# A minibinder against a putative restriction endonuclease from Actinoplanes

The binder covers a hydrophobic helical patch on this putative Actinoplanes restriction endonuclease, together with neighboring backbone groups and acidic side chains.

Target sequence: MFAWFLINGYGPEQVVTDCGIDVGGGRVPDLTVWAKGQPPRPARSSHAGTAGLLLAVEVVSKGSEVVDRVVKKIEYAKAGIPNYWVVERDGVTTVHRHHLDGVTREYQLEAEGVQPLAWLLSTAPDL

Starting binder, 93 residues: DFLDSLSREEAKRYLRRRLRRFFDDLEDIVEDIGRERGEEIYRILRRRLYRQRRRTYRYFFRELDEFEEEEEEGEEGRREFRRRLRRILRLLD

Here is the predicted structure of the unmutated complex.
């Protein structure tokens, strides 16, 4: 994913692995993407505030705890993170892309939002 | 544990090797796209790749060096340096 963001014009400072974020509790998404000029900044805890955060990505294994994924999804939505992707490492590697609905404050699956990673990498990111 | 055994200079040399490999692989991808999509797209992507390579080297080494300037010596500083290095290396995987 980092190479994909770079080739599509994202700066290296915009893509961060294992960045702790404050979403009402501490969470550490596998990958975060931040708006230009809005890098992760410390909040009250050692975790970064979510200002400027465009995308949180979670990588899960097949058979991962479904309840934990539901809880994270709710927390990220309440924090106002506009894009949330779940990457399932299941042979093919499937990406589930969600966008935050500004009215309902809930994630909705994007149109054609469930795709193989290989397909996604053939497109341009739209965050 | 491997990263724990490296001095700061050794770790920077290791990162430089990993970055060279990463961008060589990315250059191969850009060449493949150029063969598929044509010369104009290839030129755009090649120029972007060159710029992004320069920005990435500058940014990652600044992240490691900036910590060095502002932190106290000792175990706490070494742990934070390693944490930052691990984050960077994970991006390159």
């Amino acid at each position: 994913m980092f190479a994909w963001f770079l080739i599509n014009g994202y700066g290296p400072e915009q893509v961060v692995t294992d960045c702790g974020i404050d979403v009402g509790g501490g969470r550490v998404p596998d990958l975060t993407v931040w708006a230009k000029g809005q890098p992760p900044r410390p909040a009250r805890s050692s975790h970064a505030g979510t200002a400027g955060l465009l995308l949180a990505v979670e990588v899960v294994s097949k058979g991962s705890e479904v309840v934990d994924r539901v809880v994270k999804k709710i927390e990220y939505a309440k924090a106002g993170i506009p894009n949330y992707w779940v990457v399932e490492r299941d042979g093919v590697t499937t990406v589930h892309r969600h966008h935050l609905d500004g009215v309902t404050r809930e994630y909705q699956l994007e149109a054609e939002g469930v795709q193989p990673l290989a397909w996604l990498l053939s497109t341009a990111p739209d965050l | 544990d491997f990263l724990d055994s490296l001095s700061r200079e050794e770790a920077k040399r290791y990162l430089r090797r990993r970055l060279r490999r990463f961008f060589d692989d990315l250059e191969d991808i850009v060449e493949d796209i150029g063969r598929e999509r044509g010369e104009e797209i290839y030129r755009i992507l090649r120029r972007r790749l060159y710029r992004q390579r320069r920005r990435t080297y500058r940014y990652f080494f600044r992240e490691l060096d900036e910590f060095e300037e502002e932190e106290e010596e000792g175990e706490e500083g070494r742990r934070e340096f390693r944490r930052r290095l691990r984050r960077i290396l994970r991006l390159l995987d």

All structures here are computed, and every effect on binding comes from calculation rather than experiment. Each trial makes replacements in the reference, the best binder so far, which changes only when a trial improves on it.

## The hydrophobic patch and its rim

Trial 1. How do Phe22 to Trp, Leu26 to Met and Leu45 to Ile rate for binding?

Result: Very harmful, by prediction. Trp22 keeps phenylalanine's contacts with target Phe2, Ala3 and Leu6, but Met26 only grazes target Ala3, and Ile45 loses target Ile7. Binder Phe23 and Val30 also lose their packing, suggesting a poorer fit across the patch.

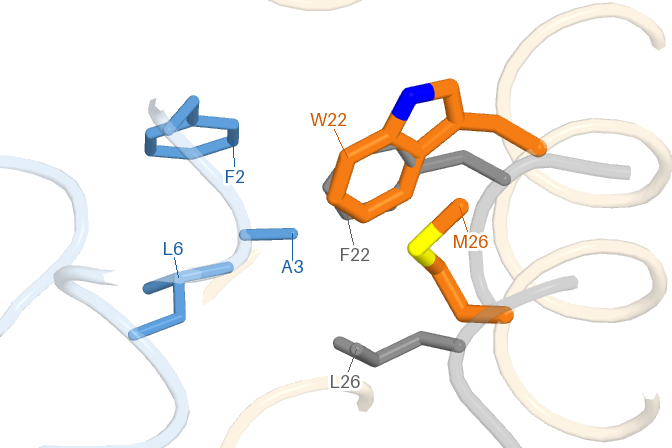
Phe22 to Trp and Leu26 to Met beside target Phe2, Ala3 and Leu6, with old side chains gray, new ones orange and target residues blue. These views use one predicted model apiece and draw its polar contacts as dashes; a bond that most other predictions lack is treated as absent in the text.

Trial 2. Are Leu45 to Asn, Arg55 to Ala and Leu92 to Phe good or bad news?

Result: Very bad news for predicted binding. Polar Asn45 scarcely reaches target Ile7, where leucine packs. Ala55 loses the salt bridge to target Glu13 and most contact with target Pro12, while Phe92 stays against target Phe2. No single replacement can be blamed.

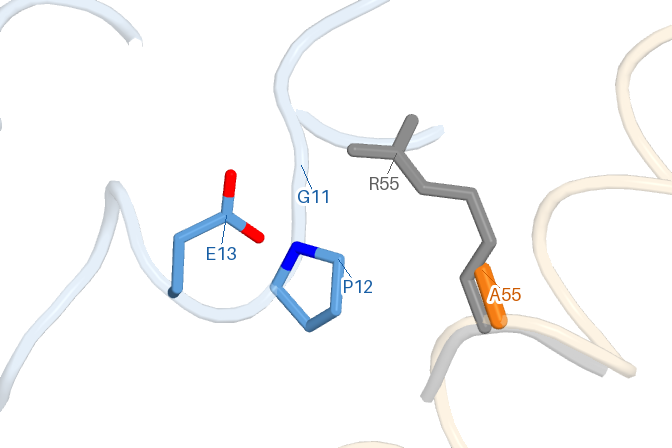
Arg55 to Ala beside target Pro12 and Glu13.

## The surface along binder helix 3

Trial 3. Is binding preserved, improved or reduced following Arg83 to Trp?

Result: Improved, in the model, and this becomes the reference. Arg83 has no steady contact, whereas Trp83 lies against target Pro42, Ala43 and Arg44. Its broad ring probably extends the interface onto this loop. Binder Glu80 gains a salt bridge to target Arg44, and binder Arg87 trades a hydrogen bond to the target Asp18 backbone for packing against target Thr17 and Pro42.

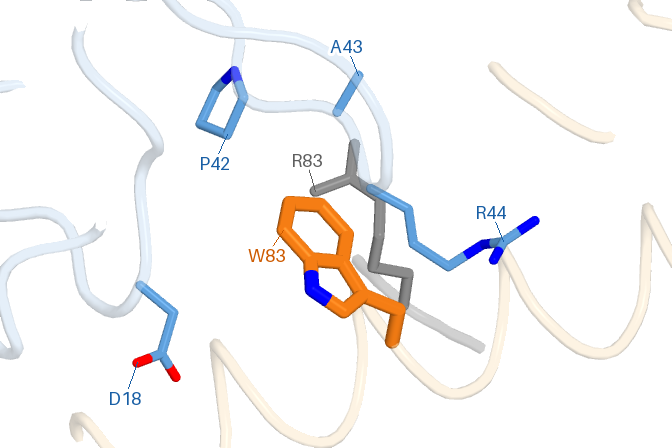
Arg83 to Trp beside target Pro42, Ala43 and Arg44.

Trial 4. Would the binder bind better or worse after Arg90 to Lys?

Result: Neither; predicted binding is similar. Lysine keeps the salt bridge to target Asp18, adds one to target Asp30 and shifts its packing from Asp18 to target Thr17. Either positive side chain seems to suit this acidic spot.

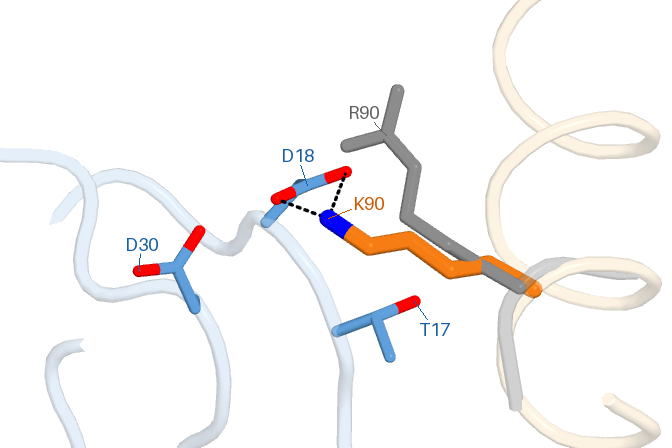
Arg90 to Lys beside target Thr17, Asp18 and Asp30.

Trial 5. How do Ile44 to Phe, Glu66 to Trp and Arg90 to Lys rate together?

Result: Beneficial, by prediction, and all three enter the reference. Positions 44 and 66 make no steady target contact before or after. Lys90 keeps target Asp18 and adds packing against target Thr17. Binder Arg48 gains contact with target Gly9, while binder Arg79 approaches the like-charged target Arg44. Since Lys90 alone is neutral, these contacts do not clearly explain the gain.

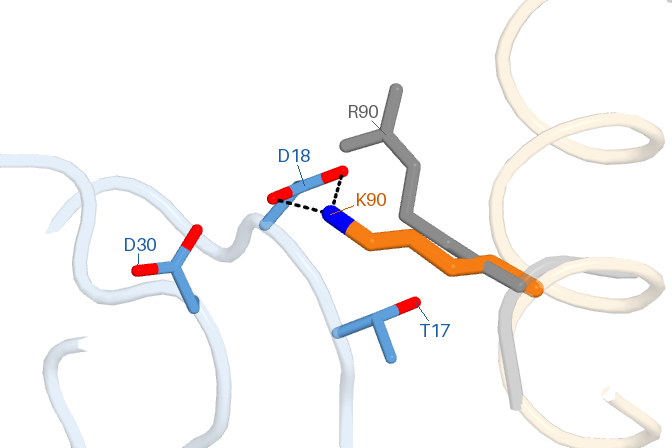
Arg90 to Lys near target Thr17, Asp18 and Asp30.

Trial 6. Is Glu76 to Asp good or bad news?

Result: Neither, for computed binding. The shorter acid gives up a salt bridge and only brushes target Arg44, so that bridge appears dispensable.

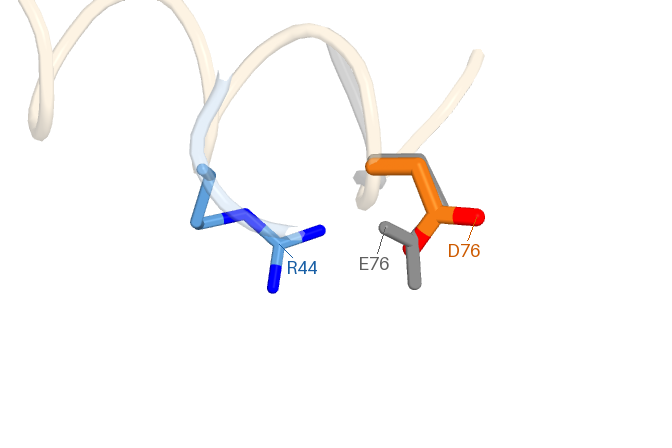
Glu76 to Asp beside target Arg44.

## Binder helix 1 and its surroundings

Trial 7. Is binding preserved, improved or reduced following Phe22 to Leu, Leu26 to Glu and Glu76 to Gln?

Result: Greatly reduced, by prediction. The binder cannot be placed reliably, so its new contacts are unknown. Shrinking the ring that covers target Phe2, Ala3 and Leu6 and putting a charge beside Ala3 plausibly matter more than losing the bridge to target Arg44.

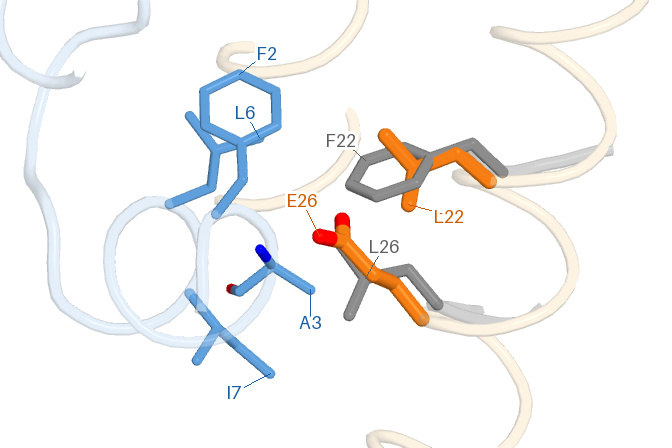
Phe22 to Leu and Leu26 to Glu, overlaid on the earlier pose, beside target Phe2, Ala3, Leu6 and Ile7.

Trial 8. Would binding be better or worse after Phe22 to Trp, Phe23 to Met and Phe60 to Val?

Result: Far worse, the model predicts, with no trustworthy placement. In the reference, these phenylalanines together cover target Phe2, Ala3 and Leu6. All the replacements are hydrophobic, suggesting that shape matters too.

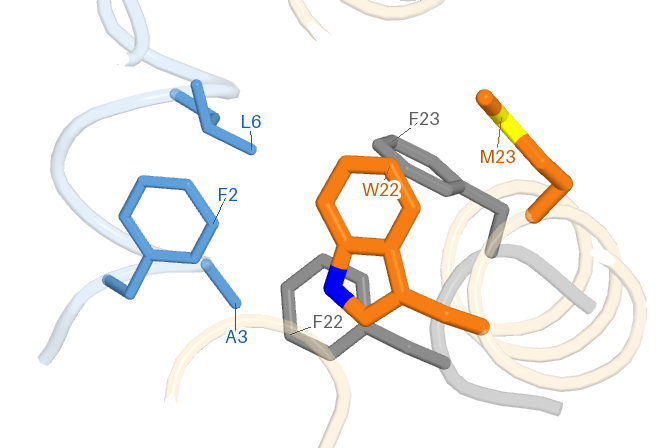
Phe22 to Trp and Phe23 to Met, overlaid on the earlier pose, beside target Phe2, Ala3 and Leu6.

Trial 9. How do Ile29 to Leu, Glu36 to Gln and Glu73 to Asp rate?

Result: Neutral, by prediction. None of these positions steadily touches the target before or after, which probably explains the tolerance.

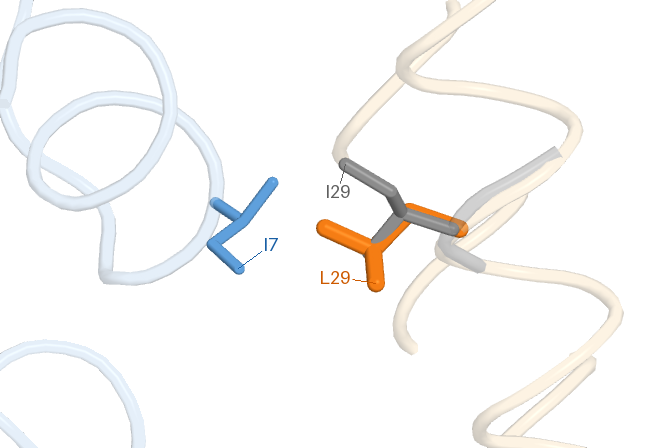
Ile29 to Leu, shown with target Ile7.

## Binder helix 2 and its surroundings

Trial 10. Are Ile29 to Leu, Glu36 to Gln and Arg55 to Glu good or bad news?

Result: Neither; modelled binding is about the same. Positions 29 and 36 still lack steady contacts. Glu55 loses the salt bridge to target Glu13 but still rests against target Pro12, which may be the more useful contact.

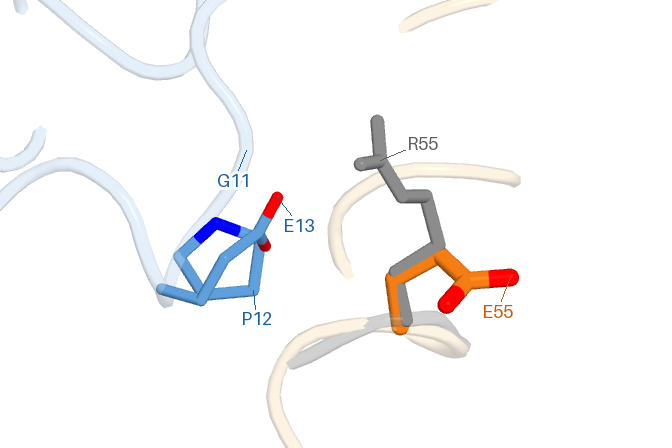
Arg55 to Glu beside target Pro12 and Glu13.

Trial 11. Is binding preserved, improved or reduced following Leu45 to Ile, Tyr59 to Glu and Glu76 to Arg?

Result: Sharply reduced, in the model. Glu59 keeps tyrosine's contacts with target Pro12 and Glu13 but brings two negative charges together, a likely penalty. Arg76 loses the bridge to target Arg44, and position 45 only skims target Ile7 either way. Binder Leu26 takes over from Val30 against target Ile7, and binder Thr56 loses target Phe2, so the cause may be shared.

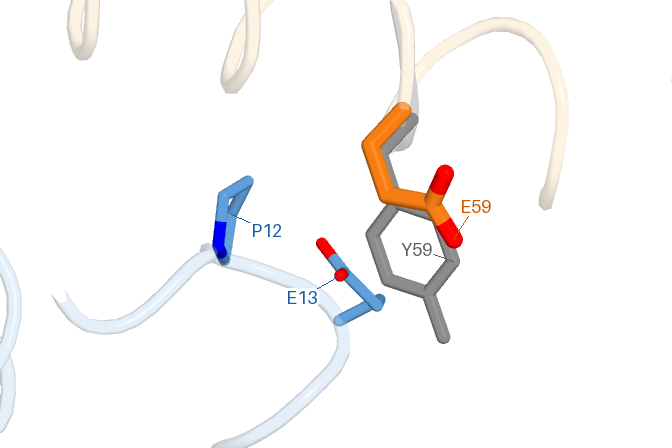
Tyr59 to Glu beside target Pro12 and Glu13.

Trial 12. Would binding be better or worse after Gln52 to Tyr, Thr56 to Met and Arg79 to Asp?

Result: Much worse, by prediction, and no dependable complex emerges. In the reference, Gln52 hydrogen-bonds to the backbone of target Leu6 and Tyr10, Thr56 meets target Phe2 and Pro12, and Arg79 touches target Arg44. Bulkier residues may not fit at 52 and 56, though neither is tested alone.

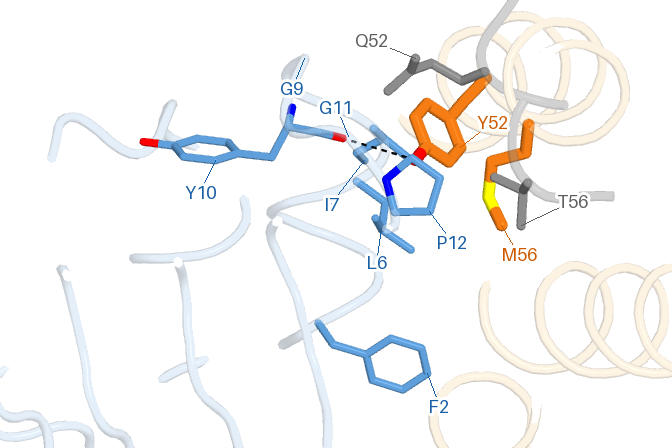
Gln52 to Tyr and Thr56 to Met beside target Phe2, Leu6, Tyr10 and Pro12.

Trial 13. How does Arg48 to Tyr rate?

Result: Very harmful to predicted binding. Tyrosine still touches target Ile7, but its hydrogen bonds go to the backbone of target Leu6 and Gly9 instead of Ile7. Binder Phe22 loses target Leu6 and binder Val30 loses target Ile7, suggesting that the rigid ring disturbs nearby packing.

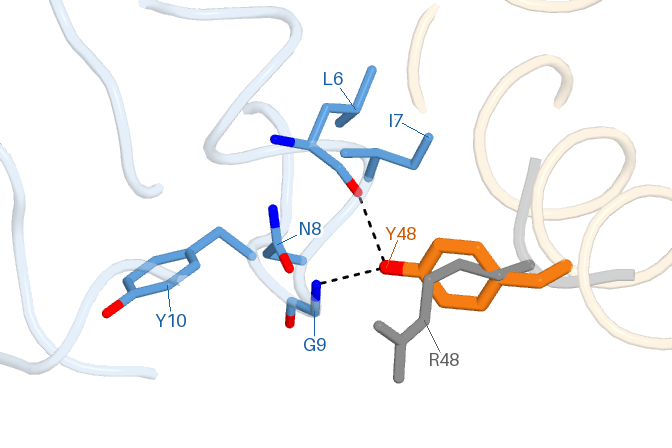
Arg48 to Tyr beside target Leu6, Ile7 and Gly9.

Trial 14. Is Arg55 to Glu alone good or bad news?

Result: Neither, for expected binding. Contact with target Pro12 again survives while the bridge to target Glu13 goes, and binder Leu26 gains target Ile7. The positive charge appears unnecessary.

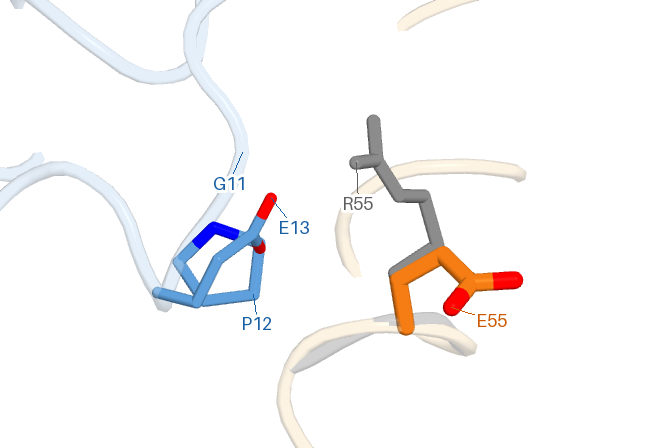
Arg55 to Glu near target Gly11, Pro12 and Glu13.

## Around target Phe2 and Pro42

Trial 15. Is binding preserved, improved or reduced following Ile33 to Thr, Phe60 to Tyr and Trp83 to Tyr?

Result: Greatly reduced, by prediction, with the binder's position left uncertain. In the reference, Ile33 grazes target Ile7, Phe60 meets target Phe2, and Trp83 covers target Pro42 through Arg44. A hydroxyl in the hydrophobic patch or a smaller ring on the loop could each contribute.

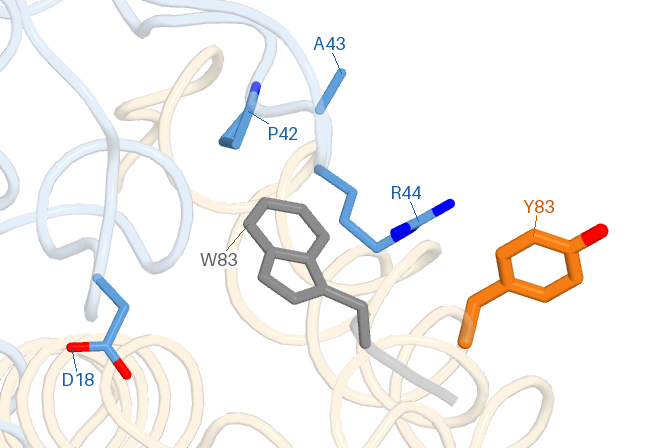
Trp83 to Tyr, overlaid on the earlier pose, beside target Pro42, Ala43 and Arg44.

Trial 16. Would binding be better or worse after Thr56 to Ser?

Result: Far worse, in the model. Serine lacks threonine's methyl group and loses target Phe2 while keeping target Pro12, so that methyl probably fills a useful space. Farther away, binder Arg79 loses contact with target Arg44, and binder Glu80 loses its hydrogen bond to that residue's backbone.

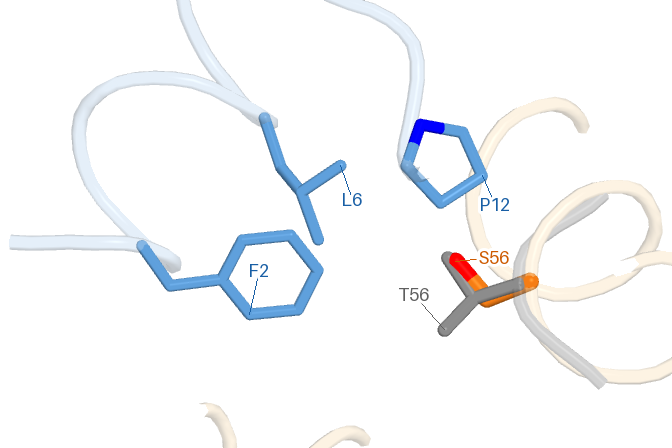
Thr56 to Ser beside target Phe2, Leu6 and Pro12.

Trial 17. How does Arg84 to Leu rate?

Result: Very harmful, by prediction. Arginine hydrogen-bonds to the backbone of target Pro42, which leucine's side chain cannot do. Binder Arg79 and Glu80 lose the same contacts as in the previous trial, although binder Leu45 gains packing against target Ile7. Arg84 probably helps hold helix 3 against the loop.

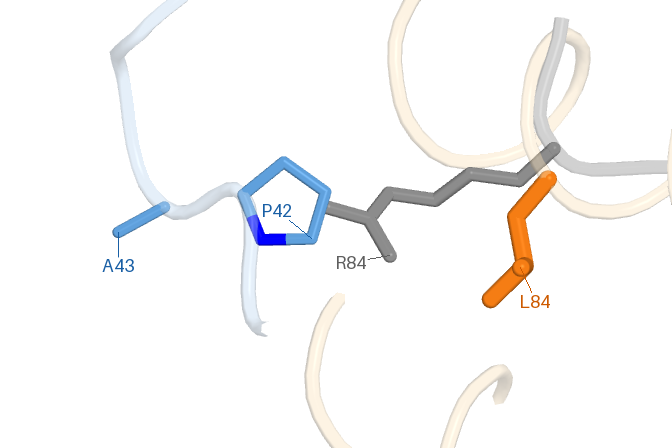
Arg84 to Leu beside target Pro42 and Ala43.

## The whole interface

The best design comes from trial 5 and carries Ile44 to Phe, Glu66 to Trp, Arg83 to Trp and Arg90 to Lys. It is predicted to bind better than the start, with a confidently modelled interface.

Final sequence: DFLDSLSREEAKRYLRRRLRRFFDDLEDIVEDIGRERGEEIYRFLRRRLYRQRRRTYRYFFRELDWFEEEEEEGEEGRREFRWRLRRILKLLD

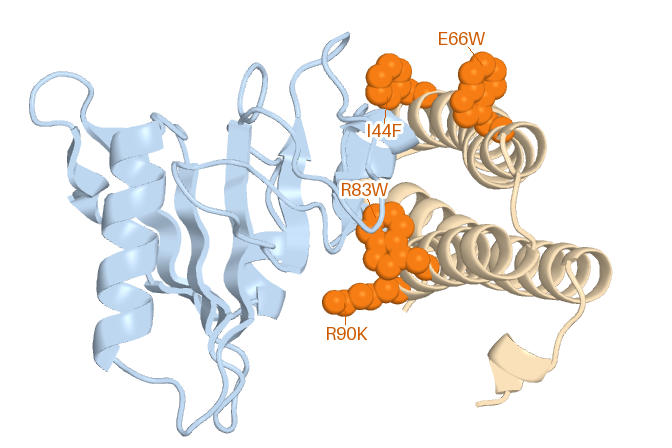
The final complex, with the target pale blue, the binder pale orange and side chains that differ from the start as orange spheres.

The predictions favor close hydrophobic packing over target Phe2, Ala3, Leu6 and Ile7, supplied by binder Phe22, Phe23, Leu26, Val30, Thr56, Phe60, Leu91 and Leu92. They favor a broad ring at binder position 83, where tryptophan gives the only gain traced to one replacement. They also favor keeping binder Arg48, Gln52 and Arg84 for hydrogen bonds to the target backbone, Tyr59 against target Pro12, and a positive side chain at 90 facing target Asp18.

Salt bridges from binder positions 55 and 76 appear optional. The clearest things to avoid in the binder are serine at 56, tyrosine at 48 and leucine at 84. Combined replacements also argue, less directly, against reshaping its phenylalanine cluster or placing acids at 26 and 59.